Interviewer: How does a binder grip a mostly helical surface where acids, lysines and amides lie among aromatic rings? That is the problem at this site on a DNA-binding protein from Enterobacterales.

The target sequence is: MAQGSTRSKVELFRKVFITHARQAGGSFVTVADRARIARHFLDYLKDNGIKLRQMDSLKVKYIEHYIAERKANNISHRTLQNEMSMLRAILAQAGKHKLADPDNARLSNRALGIADTSR

The starting nanobody (VHH) is: QVQLVESVGGLVQPGDSLRLSCAASGPNSYIHSMAWFRQVPGKEREFVSHINVYLITNYADSVEGRFTISRDSAKRTVYLQMNTLAPEDTAAYYCAAMPKATRRYYRTEVYDSWGQGTLVTVSS

Backbone model:
């Protein structure tokens, strides 16, 4: 179902999320990369039927499984570390400081299993 | 690819219920979504139900309200509770799995792992 009011709020959320990606600072190349990463994450949510209407509805598990899927599809730890850095910048810009914390108990690189290992 | 093994189906009467299960085994392969399809001889496999890692479910119109899909991630198992069975539900039921999210969960092409199928017969 694509009911008008729900779809409108989801499209607004998409615009807001991408706006945060563009406004989180950095070089022109960094901003472009962050916007691309933001769109990829938003498309992932859509592919899963997750219809977010506001930033407070973004749950830790959405990011956890996003990263788990990308790991399982052979995206490198280095790439995923960069993408998480970009997502954290978006979250910080959106005021979601607990989610944006690199030492978050569930969203740190170590907790996500994308940290470099000593070997 | 994972190996998928369905439970034994059965012969039931109209109005009866039956529960199918499908367990994944094999190497540590990522399973994003699991689904059930069914096939009547001479016809193509038809979508029945789908469940993703977030436990969000989708159903074919013909079964919505009667069938319930559920998932136990720890056991890597999907279940299909089939209530109010009718003769038109008679088919071979197949479970399927895929490693990646897609809006096209109702299409057979997106699934990379399939069970052998189990027969459900609802007497007419």
């Amino acid at each position: 179902m694509a009911q008008g009011s729900t779809r409108s709020k989801v499209e607004l959320f998409r615009k807001v999320f991408i706006t945060h990606a563009r406004q989180a600072g950095g070089s022109f190349v960094t901003v472009a990369d962050r916007a691309r990463i933001a769109r990829h994450f938003l498309d992932y949510l859509k592919d899963n039927g997750i219809k977010l209407r506001q930033m407070d509805s973004l749950k830790v598990k959405y990011i956890e499984h996003y990263i788990a899927e990308r790991k399982a599809n052979n995206i490198s730890h280095r790439t995923l570390q960069n993408e998480m850095s970009m997502l954290r910048a978006i979250l910080a810009q959106a005021g979601k400081h607990k989610l944006a914390d690199p030492d978050n108990a569930r969203l740190s690189n170590r907790a996500l299993g994308i940290a470099d290992t000593s070997r | 690819q994972v190996q998928l093994v369905e439970s034994v189906g059965g012969l039931v009467q109209p109005g009866d219920s039956l529960r199918l299960s499908c367990a994944a085994s094999g190497p540590n392969s990522y399973i994003h979504s699991m689904a059930w399809f069914r096939q009547v001889p001479g016809k193509e496999r038809e979508f029945v139900s789908h469940i993703n890692v977030y436990l969000i479910t989708n159903y074919a119109d013909s079964v919505e309200g009667r069938f319930t899909i559920s998932r136990d991630s720890a056991k890597r198992t999907v279940y299909l509770q089939m209530n109010t069975l009718a003769p038109e539900d008679t088919a071979a039921y197949y479970c399927a799995a895929m490693p990646k999210a897609t809006r096209r969960y109702y299409r057979t092409e997106v699934y990379d792992s399939w069970g052998q199928g189990t027969l459900v017969t609802v007497s007419s």

Designer: It has to cover nonpolar surface while finding partners for the polar groups it buries. Every structure and outcome here is computed, not measured. Numbering is sequential along each chain, with no antibody scheme, and each step is compared with the parent, the best design so far.

Interviewer: The first mutation is Y30L, in the binder's CDR1. What happens?

Designer: Tyr30 rests against the target's Ala68, Glu69 and Ala72. With leucine, predicted affinity falls. Leu30 loses Ala68, and the binder's His32 loses its hydrogen bond to Glu69. The broad ring probably covers this helix better and steadies the loop.

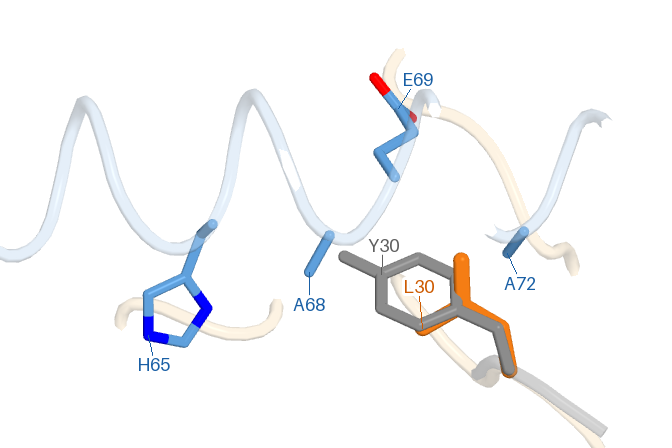
Y30L is shown near target His65, Ala68, Glu69 and Ala72, with the old side chain gray, the new one orange and target residues blue. In every panel, a dashed line is a polar contact in that particular model; the text counts only contacts that most of the models share.

Interviewer: What about N52Y in CDR2, with P99L and R103K in CDR3?

Designer: Asn52 hydrogen-bonds to the backbone of target Asn48, and Pro99 grazes target Glu69 and Asn73. Arg103 forms a salt bridge with target Asp47 but also lies against the like-charged Lys46. The variant scores far below the parent. No reliable pose emerges, so the blame cannot be divided.

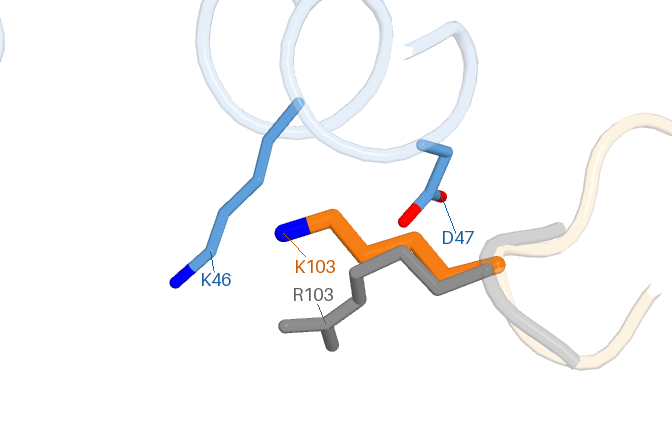
R103K is shown beside target Lys46 and Asp47, with the variant laid onto the parent's pose.

Interviewer: And N52Q with I56L, both in CDR2?

Designer: Asn52 has that backbone bond, while Ile56 only brushes the target's Asn48, Gly49 and Ile50. Predicted affinity decreases sharply, and the binder's placement becomes uncertain. Glutamine's extra carbon may misalign the amide, though I56L could also contribute.

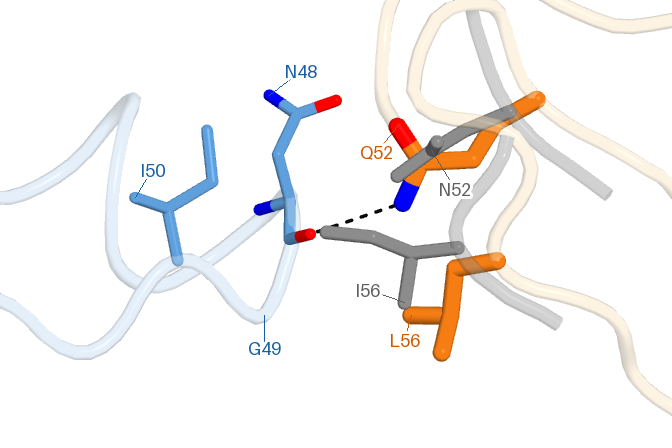
N52Q and I56L appear with target Asn48, Gly49 and Ile50.

Interviewer: How does V53L fare in the same loop?

Designer: Val53 sits against target His65. The mutation is expected to reduce affinity. Leucine keeps that contact, but hydrogen bonds vanish from binder His32 to target Glu69 and from binder Tyr54 to the backbone of target Tyr62. The added bulk may nudge the binder out of register.

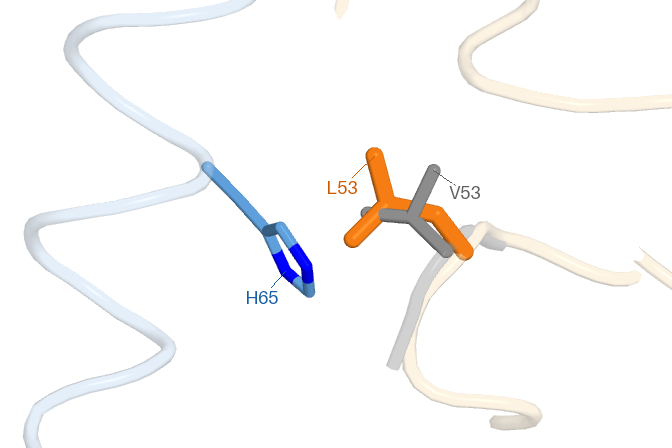
V53L is shown next to target His65.

Interviewer: The next step combines Y54T, P99R and K100R.

Designer: Tyr54, in CDR2, nestles among the target's Tyr44, Asn48, Ile50, Lys61, Tyr62 and His65, hydrogen-bonding to Tyr44 and the Tyr62 backbone. Pro99 makes only glancing contact, and Lys100 leans on target Glu69. Predicted affinity falls steeply, with no dependable pose. Threonine probably cannot fill the ring's pocket, but that mutation is not isolated.

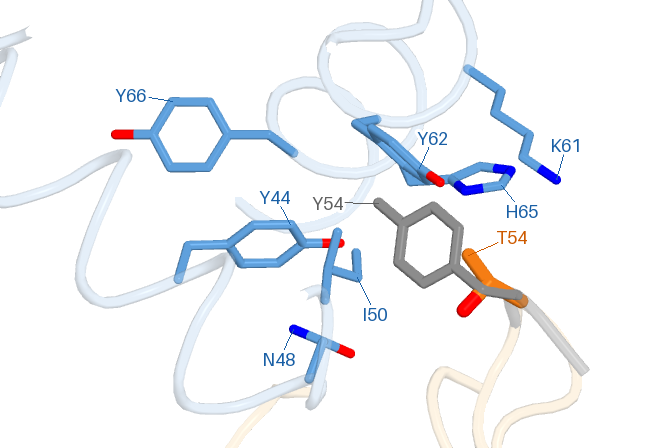
Y54T is shown among target Tyr44, Asn48, Ile50, Lys61, Tyr62, His65 and Tyr66.

Interviewer: What of Y54F, A101S and R103E together?

Designer: Tyr54 occupies that pocket, and Arg103 pairs with target Asp47. Ala101, in CDR3, touches target Tyr44 and Asp47 and bonds through its backbone to Glu69. Predicted affinity rises, and this becomes the parent.

Phe54 keeps the pocket contacts without the hydrogen bonds. Ser101 retains the backbone bond and adds hydrogen bonds to target Asn48 and Glu69. Glu103 forms a salt bridge with target Lys46, though it now sits near the like-charged Asp47, and binder Lys100 eases off Glu69. Serine's small hydroxyl plausibly satisfies polar groups at the interface, but no single mutation can take the credit.

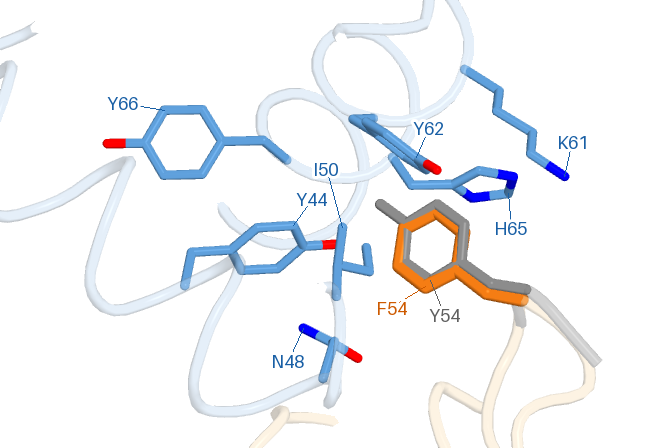
Y54F is shown among target Tyr44, Asn48, Ile50, Lys61, Tyr62, His65 and Tyr66.

Interviewer: What does T102D do in CDR3?

Designer: Thr102 just skims target Asp47. Aspartate there scores below the parent. It makes no stable target contact, and binder Glu103 stops resting on Asp47. Another acid may be repelled in this neighborhood, or the loop may depend on threonine's shape.

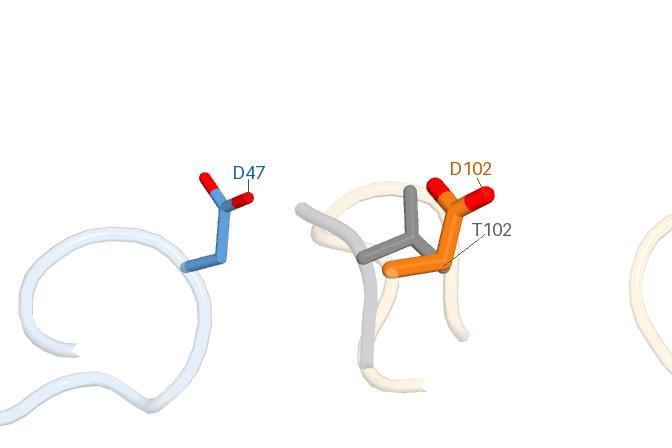
T102D appears with target Asp47.

Interviewer: And P99K with K100R?

Designer: In this parent, Pro99 and Lys100 both only graze the target's Glu69 and Asn73. The pair is expected to enhance affinity, and both mutations carry forward. Lys99 makes a backbone hydrogen bond to Asn73, while Arg100 lies against that residue and hydrogen-bonds to it. Removing proline frees a backbone NH and arginine brings more donors, so either could suit this amide.

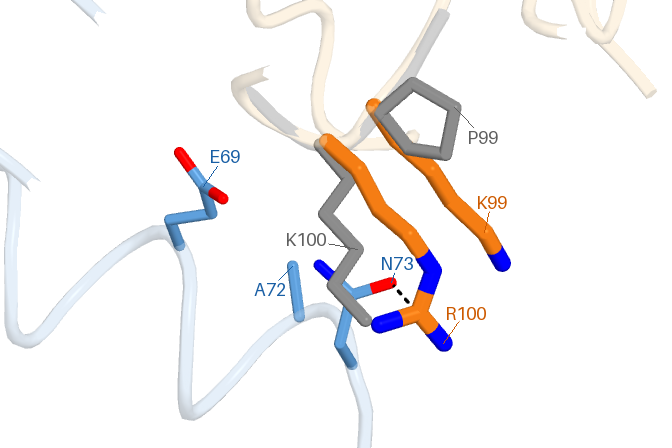
P99K and K100R are shown with target Glu69, Ala72 and Asn73.

Interviewer: How about N52H with T102R?

Designer: Asn52 here bonds to both the backbone and side chain of target Asn48, and Thr102 still skims Asp47. Predicted affinity decreases greatly, leaving no trustworthy pose. A histidine ring may not fit where the small amide does, although the arginine could also disrupt binding.

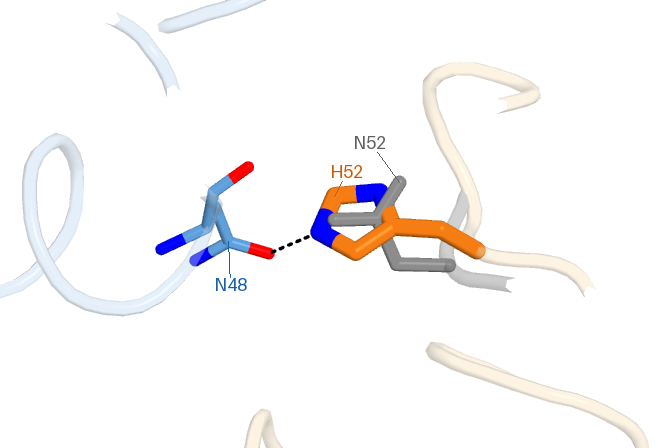
N52H is shown beside target Asn48.

Interviewer: And T102S alone?

Designer: Thr102 has only its faint contact with target Asp47. With serine, predicted affinity falls. The faint contact remains, so the contacts do not explain the loss. Since aspartate also fares worse, threonine's branched side chain may help shape the loop.

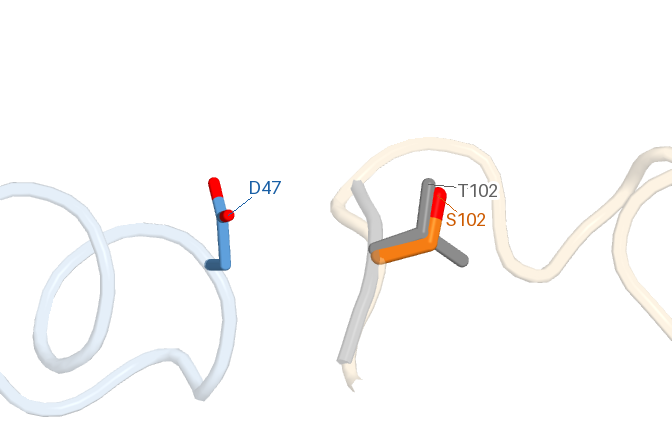
T102S appears with target Asp47.

Interviewer: What follows from F54Y, R100P and S101M?

Designer: Phe54 fills the pocket, Arg100 holds target Asn73, and Ser101 touches target Tyr44 while bonding to Asn48 and Glu69. This combination scores far below the parent and cannot be placed with confidence. Proline and methionine lack the side-chain donors they replace, which is a likely cause.

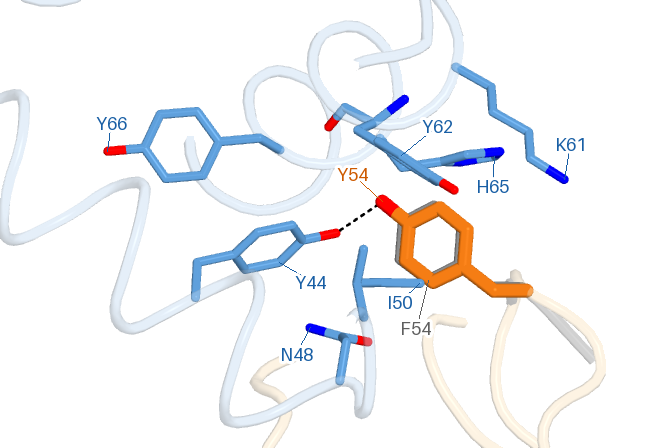
F54Y is shown among target Tyr44, Asn48, Ile50, Lys61, Tyr62, His65 and Tyr66.

Interviewer: Suppose F54Y comes with K99T instead?

Designer: Phe54 starts in the same pocket, and Lys99 bonds to target Asn73 through its backbone. Predicted affinity is essentially unchanged, so the parent stays. Tyr54 keeps the packing and adds a hydrogen bond to target Tyr44, while Thr99 keeps the backbone bond and adds another to Asn73. These extra bonds may only repay the cost of taking hydroxyls out of water.

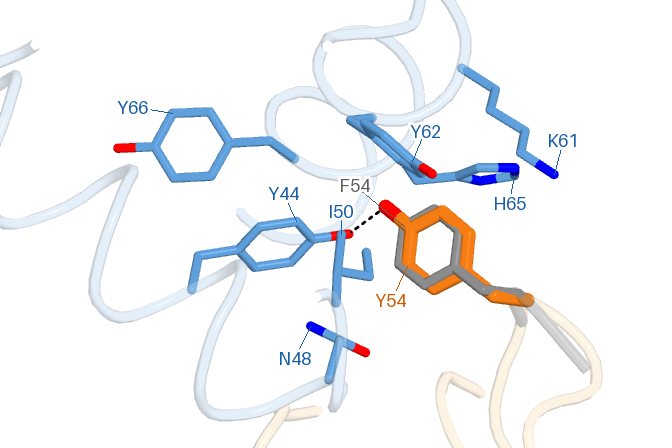
F54Y appears with target Tyr44, Asn48, Ile50, Lys61, Tyr62, His65 and Tyr66.

Interviewer: And K99S by itself?

Designer: Lys99 has that backbone bond to target Asn73. Serine scores about level with the parent and is not kept. The bond persists, suggesting that the lysine side chain contributes little.

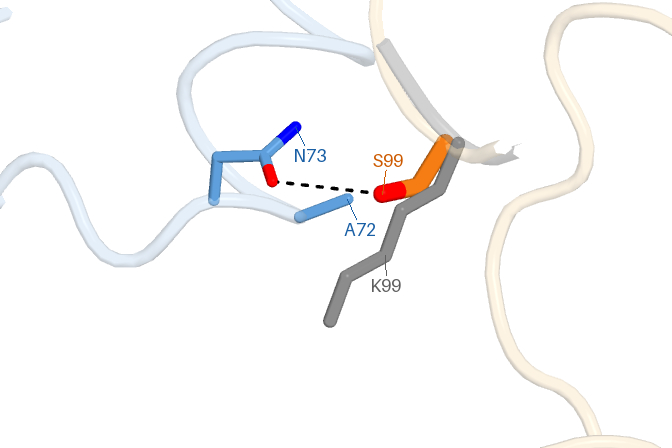
K99S is shown near target Ala72 and Asn73.

Interviewer: Back in CDR1, what does H32N do?

Designer: His32 hydrogen-bonds to the target's Asn48 and Glu69. Predicted affinity increases, making this the new parent. Asn32 keeps both partners, while binder Lys99 loses its backbone bond to target Asn73. The smaller amide may fit more comfortably, but the contacts alone do not account for the gain.

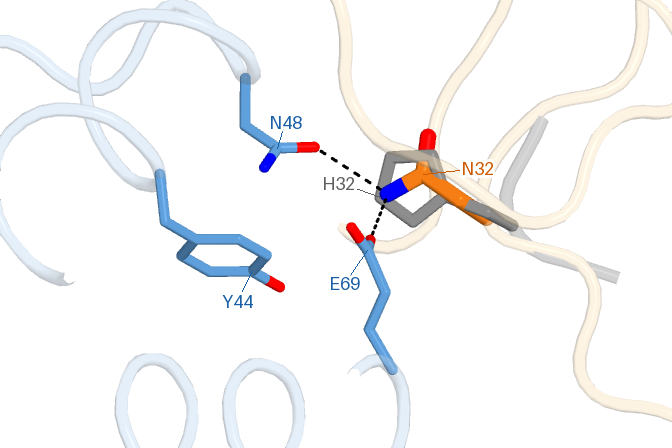
H32N is shown with target Tyr44, Asn48 and Glu69.

Interviewer: What about F54M with K99S?

Designer: Phe54 contacts the whole pocket, while Lys99 now only brushes target Glu69, Ala72 and Asn73. Predicted affinity falls a long way. Met54 retains the target's Ile50, Tyr62 and His65 but loses Tyr44, Asn48 and Lys61. Ser99 grazes Glu69 and Asn73, and binder Ile56 settles against target Gly49. Because K99S is neutral in the previous parent, losing the flat ring is the likelier cause.

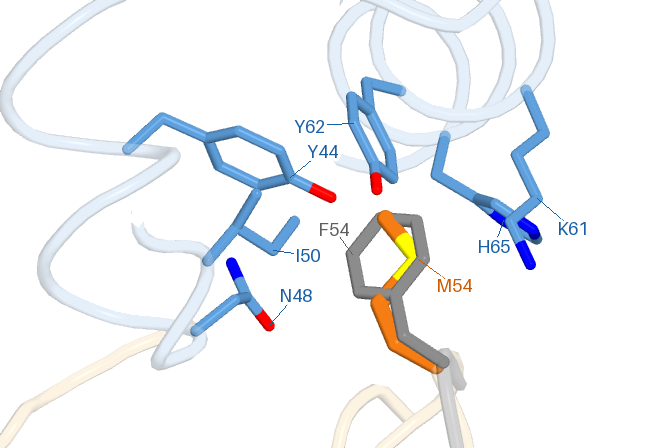
F54M is shown among target Tyr44, Asn48, Ile50, Lys61, Tyr62 and His65.

Interviewer: And N52H with E103N?

Designer: Asn52 bonds to the backbone of target Asn48, and Glu103 rests against target Lys46, close to Asp47. These mutations are expected to reduce affinity greatly, and no credible pose remains. Every variant that replaces Asn52 fares this way, which implicates that position, though it is never changed alone.

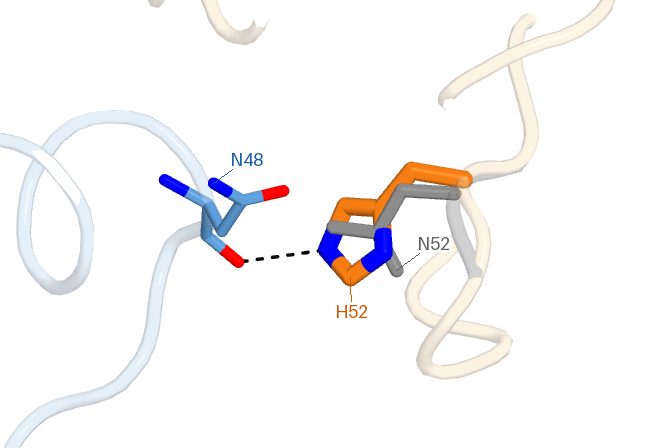
N52H appears next to target Asn48.

Interviewer: Which design comes out best overall?

Designer: The one carrying H32N, Y54F, P99K, K100R, A101S and R103E. It scores far above the starting nanobody, and its interface is predicted with confidence.

Its sequence is: QVQLVESVGGLVQPGDSLRLSCAASGPNSYINSMAWFRQVPGKEREFVSHINVFLITNYADSVEGRFTISRDSAKRTVYLQMNTLAPEDTAAYYCAAMKRSTERYYRTEVYDSWGQGTLVTVSS

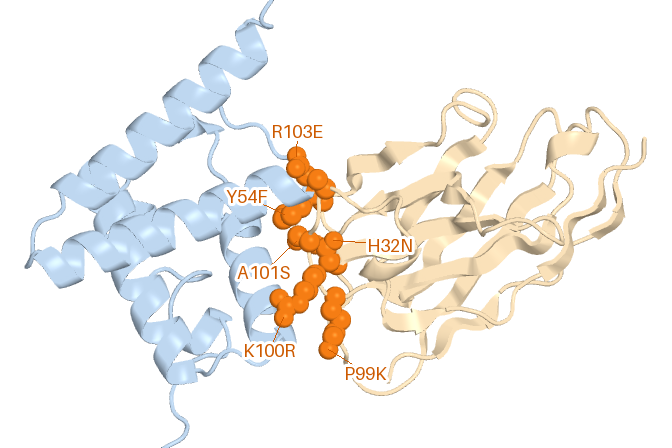
The whole final complex is shown with the target pale blue, the binder pale orange and the side chains that differ from the start as orange spheres.

Interviewer: So what does this target want from a binder?

Designer: The predictions favor an aromatic ring at binder position 54, phenylalanine or tyrosine, in the pocket lined by target Tyr44, Ile50, Tyr62 and His65. The binder's broad Tyr30 and compact Val53 extend the packing along the helix.

They also favor small polar side chains: Asn32 and Ser101 bonding to target Asn48 and Glu69, and Asn52 to the Asn48 backbone. Arg100 engages target Asn73 and Glu103 lies against target Lys46, although each arrives with other mutations. Position 99 accepts lysine, serine or threonine.

The predictions argue against removing the ring at 30 or 54, enlarging Val53, or swapping Thr102 for aspartate or serine. With less certainty about the cause, they also disfavor bulkier residues at 52 and 101, and proline at 100.